# Shaping a minibinder against response regulator rcp1

The target, response regulator rcp1 from Cytophagales: MLSTSTLSQTTDRLVYLVDDDEDDALLVQAAIHEAIPYCKVRVFQNGLVMLEIMAEPGAKPHLILLDMNMPHVHGLEILTNLKMNRQWADIPVIILTGSDDPEQIKLAYQLGAQTVINKPNKYTELVDIVMIIRQYWFSIARLPQADA

The starting binder, 89 residues long: SIEDLFRMLLILGEVLIIDYLEEGKIDTDLASEVMEVIARIARIIVENEDEEKYSRLAEELIEESGLYKEFYREVLEKLKRVVKKIRGQ

Computed backbone of the complex, before any changes:
Amino acid sequence: MLSTSTLSQTTDRLVYLVDDDEDDALLVQAAIHEAIPYCKVRVFQNGLVMLEIMAEPGAKPHLILLDMNMPHVHGLEILTNLKMNRQWADIPVIILTGSDDPEQIKLAYQLGAQTVINKPNKYTELVDIVMIIRQYWFSIARLPQADA
Amino acid sequence: SIEDLFRMLLILGEVLIIDYLEEGKIDTDLASEVMEVIARIARIIVENEDEEKYSRLAEELIEESGLYKEFYREVLEKLKRVVKKIRGQ
Repeated sequence: MLSTSTLSQTTDRLVYLVDDDEDDALLVQAAIHEAIPYCKVRVFQNGLVMLEIMAEPGAKPHLILLDMNMPHVHGLEILTNLKMNRQWADIPVIILTGSDDPEQIKLAYQLGAQTVINKPNKYTELVDIVMIIRQYWFSIARLPQADA
Repeated sequence: SIEDLFRMLLILGEVLIIDYLEEGKIDTDLASEVMEVIARIARIIVENEDEEKYSRLAEELIEESGLYKEFYREVLEKLKRVVKKIRGQ
């Protein structure tokens, strides 16, 4: 039986996912739904739209998963905007990328990414990665924002 | 495995129905029935490796489903793209 925690509207954690590839985003959403059933995921195919939503009053995400190589607005540009805003700079940003370009990876860390993770080829590996993210960021790490 | 693929497709279906429920496009009283149709679509896909065959079988199911046919066609197309990526097609 599949979990319907999102349908119950129980949201202990909120994750923003920025990825312009609809199919990759669906796979990541599925992995999050499986590994962190109490987590609400909001998907943005356009990082600028996410930034507009961030500027509105209301709840902020506990974690942002950000694709680096997007054709219209590069993920590093979105990362820069997130880290330059004092209200958002404390939100952890994890880069999910299919690129192994070491200069882009280095720049992502310099711009404030918490980590850079290669997108795996297999769904089960993606679920494993999300479980590690859950364990570290939602169980072990102390997040700056005090949320329940 | 076939069970892993089926489970993944069910989770994808849950993700997709949530958007429509939040937008009011699906009656919340019918959510379980809609999810049952999605589960049958997922079963057809995992039991049939041939895309033309499972597309035809799924379309036949959708035509018999009554309400929400356009949503089921959208689900079918999204599931097909993900399955082709997973199967290396």

The target's site has an acidic stretch from D21 to D24, a helical surface carrying L26, L27, Q29, A30, H33 and E34, and a patch from N121 to T124. The binder meets it with helices 1 and 4. All structures and binding verdicts here are computed, not measured.

Each candidate is made from, and compared with, the working design, the best so far. Substitutions are always in the binder.

## Helix 1 and neighboring helix 2

What is the verdict on L12A: tighter, looser or the same?

Prediction: Looser. L12, in helix 1, rests against target L26 and A30, and the candidate cannot be placed reliably. Alanine may leave too little hydrophobic contact in this starting context.

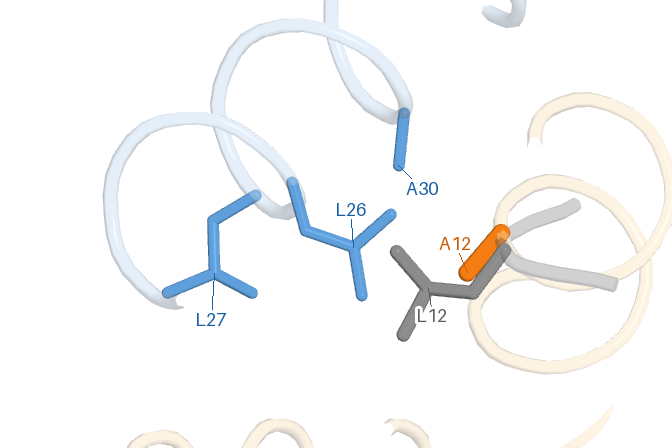
L12A near target L26, L27 and A30, with the old side chain gray, the new one orange and target residues blue. Dashes in these pictures mark polar contacts in a single prediction; the text goes by what most predictions agree on, which may be fewer bonds.

How does S32E fare against the target?

Prediction: It fares worse. S32, in helix 2, has no lasting contact with the target, and the candidate's placement is uncertain. The contacts offer no explanation.

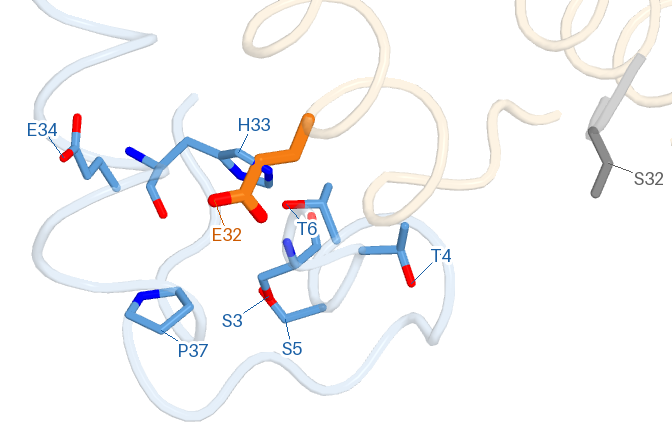
S32E overlaid on the earlier pose, near target residues including H33, E34 and P37.

How does affinity change with L12A and A31T together?

Prediction: Affinity falls. No dependable complex emerges. A31, in helix 2, makes no steady target contact, and threonine there does not rescue the shortened residue 12.

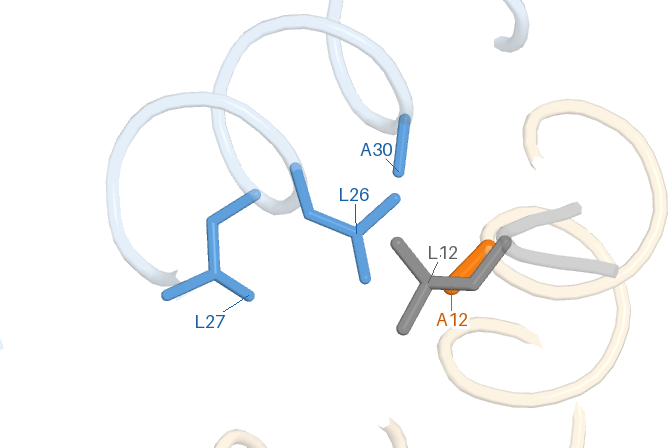
L12A with target L26, L27 and A30.

## The end of helix 4 and the middle of helix 1

Is binding tighter, looser or the same with I86E?

Prediction: Much tighter. I86, in helix 4, only grazes target L27 and Y123. E86 lies against target K122, hydrogen-bonds to it through its own backbone, and reaches the backbone of target Y123 with another hydrogen bond. Binder D4 also gains contact with target T124. Glutamate probably suits this edge because it can accept hydrogen bonds from exposed backbone, as isoleucine's side chain cannot. I86E enters the working design.

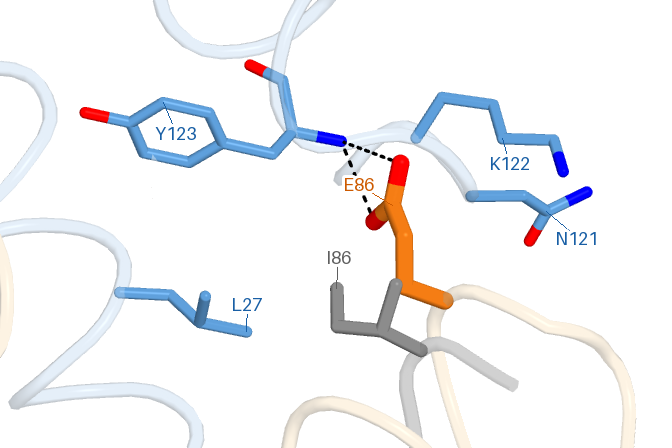
I86E with target L27, N121, K122 and Y123.

How does a candidate with I11Y and L12A compare?

Prediction: It fares better. Y11 covers target A30, H33 and E34, as I11 did. A12 keeps target L26 but gives up L27 and A30. Binder M8 now reaches target L27, binder E14 leans on target H33 and binder V82 meets target D23, while binder V15 leaves target A30.

A larger side chain beside a smaller one may let helix 1 settle differently. I11Y is not tested alone, and the earlier L12A candidates lack E86, so the credit cannot be divided. Both substitutions are carried forward.

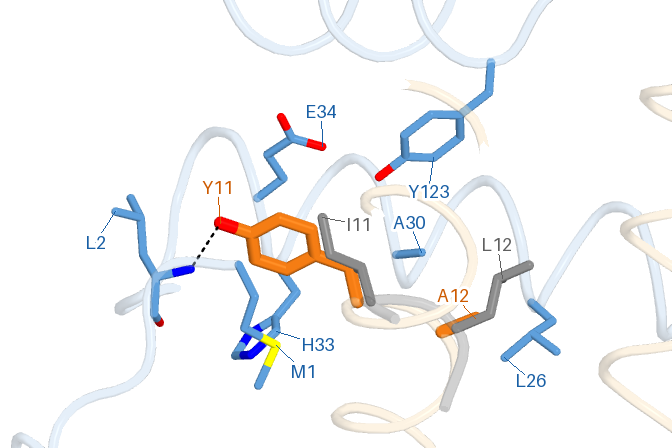
I11Y and L12A with target residues including L26, A30, H33 and E34.

## In and around the helix 1 face

What happens to affinity with I17Y?

Prediction: Affinity falls sharply. I17 belongs to helix 1 but has no steady target contact, and the candidate finds no reliable position. The bulky ring might disturb the binder's own packing.

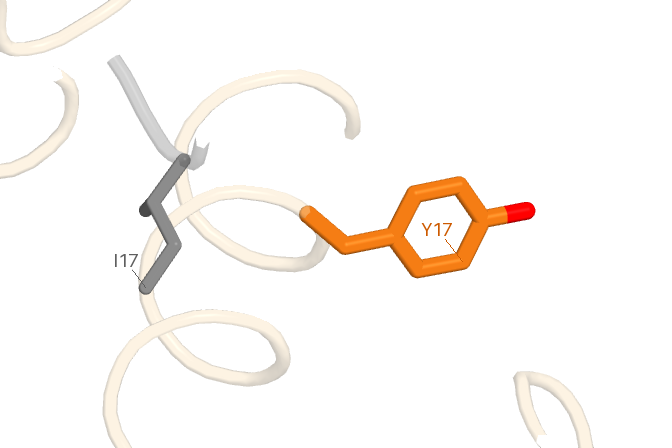
I17Y overlaid on the earlier pose, with no target residue close enough to draw.

What is the verdict on K25E with E49P?

Prediction: Much looser. Both are loop positions without lasting target contacts, and the modelled complex becomes uncertain. Reversed charge or proline's restricted backbone could be responsible, but the contacts cannot say.

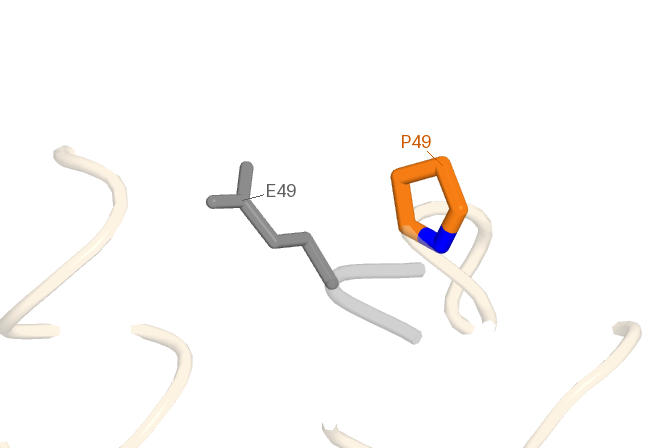
E49P overlaid on the earlier pose, with no target residue close enough to draw.

How does the V15S and M35W candidate fare?

Prediction: It fares far worse. V15, in helix 1, sits against target L26, Q29 and H33. Serine keeps Q29 and hydrogen-bonds to H33 but loses L26. In helix 2, W35 touches target L2, where M35 had no steady partner. Binder E14 abandons target H33 for L2, and binder E86 stops packing against target K122. The new contacts apparently fail to repay the lost ones, though neither substitution can be blamed alone.

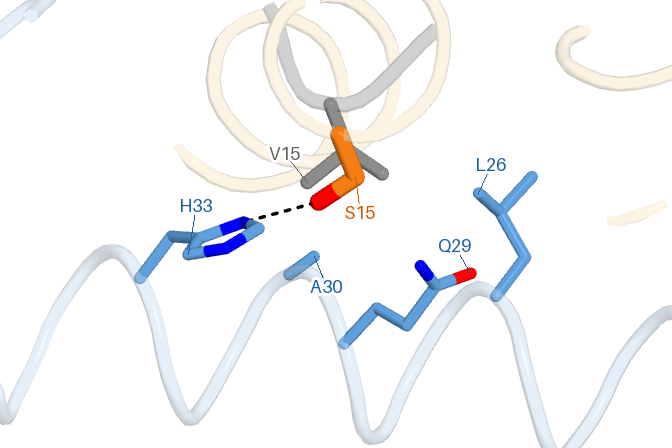
V15S with target L26, Q29, A30 and H33.

How does affinity respond to A58S?

Prediction: Affinity holds about steady. Neither alanine nor serine at this helix 3 position engages the target, which fits a neutral result. The working design keeps A58.

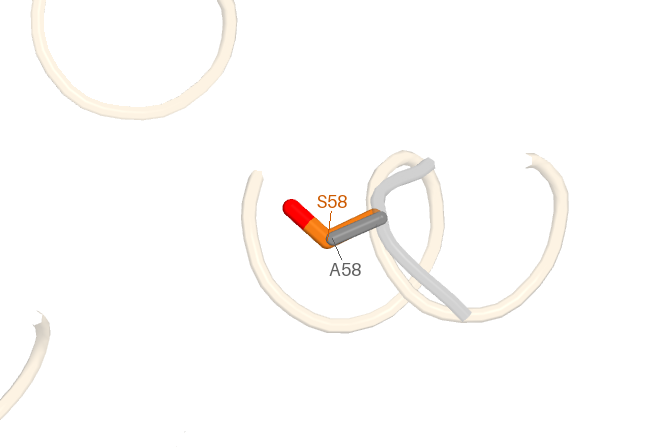
A58S, with no target residue close enough to draw.

## Helix 4 at the acidic stretch, and the helices behind it

Is binding tighter, looser or the same with R81Y?

Prediction: Much looser. R81, in helix 4, forms salt bridges with target E22 and D23. Tyrosine still rests on D23, but the salt bridges vanish and binder V82 loses its contact with that residue. An uncharged ring seems a poor partner for these carboxylates.

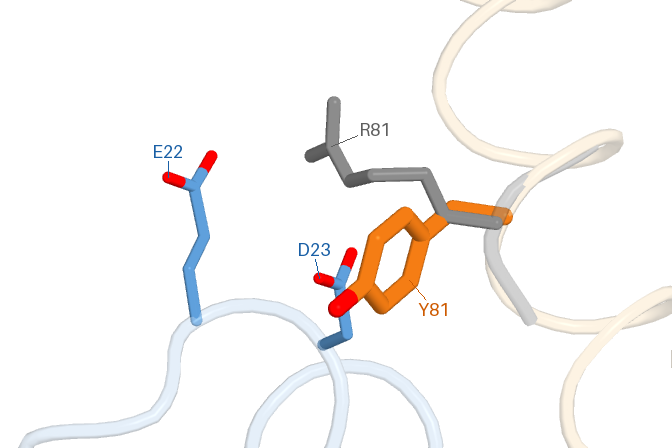
R81Y with target E22 and D23.

How do S32E and A58S fare together?

Prediction: They fare about as well as the working design, and neither is kept. Neither position contacts the target steadily, before or after. S32E scores worse in the starting binder, so its cost seems to depend on context.

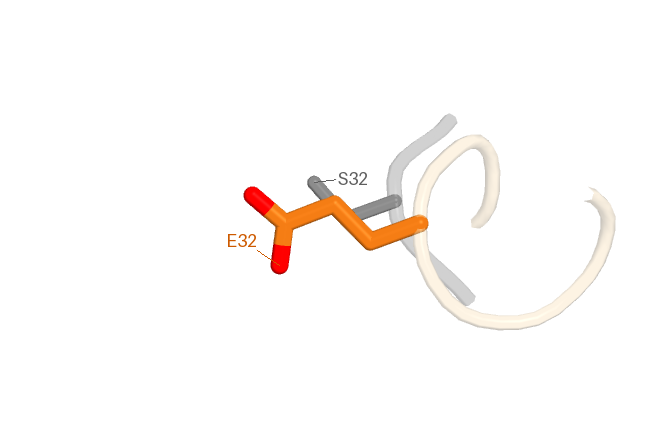
S32E, with no target residue close enough to draw.

What does R81M do to affinity?

Prediction: Affinity drops steeply. Methionine forms no salt bridges and only brushes target D23, and binder E86 loses its packing against target K122 and Y123. Methionine is long and flexible like arginine, so this result and R81Y together point to positive charge as the missing feature.

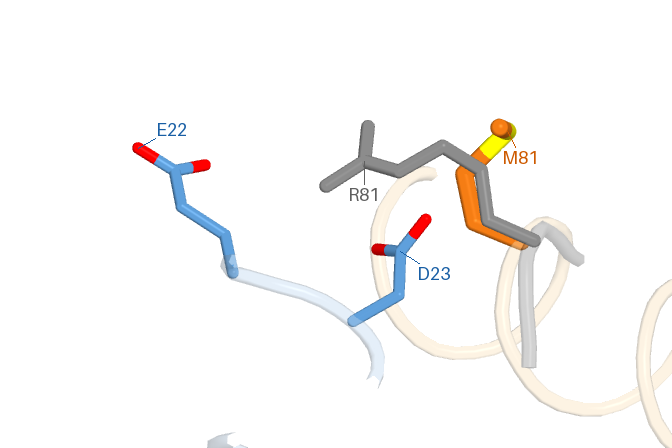
R81M with target E22 and D23.

## The contact faces of helices 1 and 4

What is the verdict on L10P with E14I?

Prediction: Much looser. In the working design, L10 has no steady target partner, while E14 lies against target H33 and hydrogen-bonds to it. The candidate has no trustworthy placement. Proline may break helix 1 and isoleucine cannot make that hydrogen bond, so either could contribute.

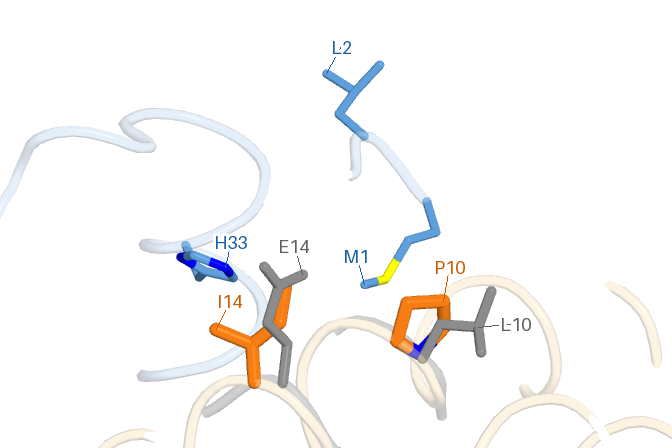
E14I and L10P overlaid on the earlier pose, near target M1, L2 and H33.

How does E14Y fare against the target?

Prediction: It fares far worse. The arrangement that pairs binder E14 with target H33 gives way to an uncertain complex. Tyrosine can hydrogen-bond, but its bulk, different reach and lack of charge may make it a poor replacement.

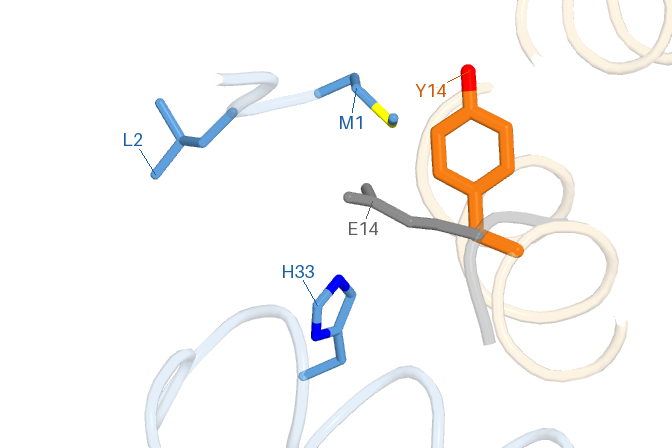
E14Y overlaid on the earlier pose, near target M1, L2 and H33.

How does affinity change with E86A?

Prediction: Affinity falls sharply. A86 still touches target Y123 and forms a backbone-to-backbone hydrogen bond with it. It loses the packing against target K122 and glutamate's side-chain hydrogen bond to the Y123 backbone. With isoleucine also scoring poorly, the benefit appears to come from glutamate's polar reach.

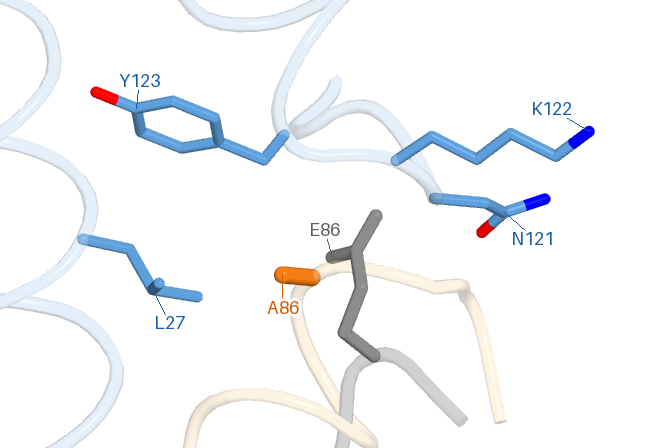
E86A with target L27, N121, K122 and Y123.

Is binding tighter, looser or the same with L16A?

Prediction: Much looser. L16, in helix 1, packs against target L26, and alanine falls short of it. Binder K78 moves into contact with that leucine but apparently cannot replace the lost hydrophobic cover.

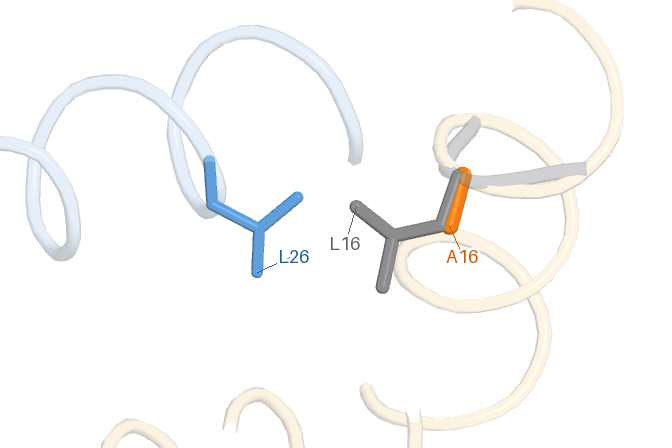
L16A with target L26.

## What the target wants from a binder

The best design carries I11Y, L12A and I86E. It is predicted to bind far better than the start, with a confidently modelled interface.

Its sequence: SIEDLFRMLLYAGEVLIIDYLEEGKIDTDLASEVMEVIARIARIIVENEDEEKYSRLAEELIEESGLYKEFYREVLEKLKRVVKKERGQ

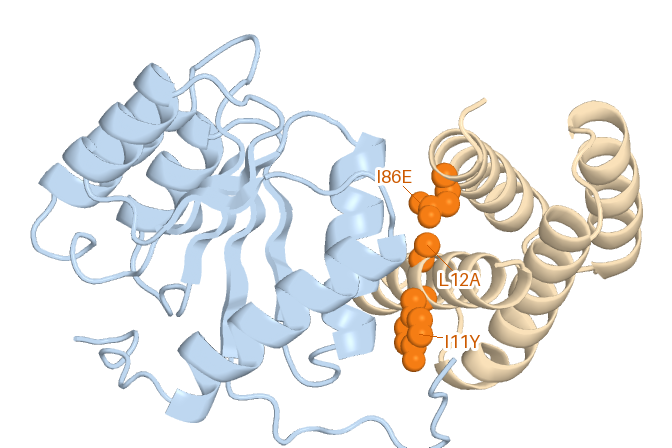
The final complex, with the target pale blue, the binder pale orange and side chains that differ from the start as orange spheres.

On binder helix 1, the predictions favor hydrophobic cover for target L26 and L27, supplied by M8, A12, V15 and especially L16. They favor Y11 and A12 as a pair, with the ring over target A30, H33 and E34, and glutamate at 14 facing target H33.

On binder helix 4, they favor positive charge at 81 against target E22 and D23, and glutamate at 86 against target K122 and the Y123 backbone. Several untested binder residues complete the modelled interface: D4 touches target T124, R7 pairs with target E34, V82 rests on target D23 and L27, and K85 pairs with target D21 and D24.

The predictions argue against neutralizing R81, shortening L16 or E86, putting tyrosine at 14, and shrinking L12 in the starting context. Positions without target contacts also need care: A58S is tolerated, but I17Y and the K25E and E49P pair are predicted to weaken binding greatly.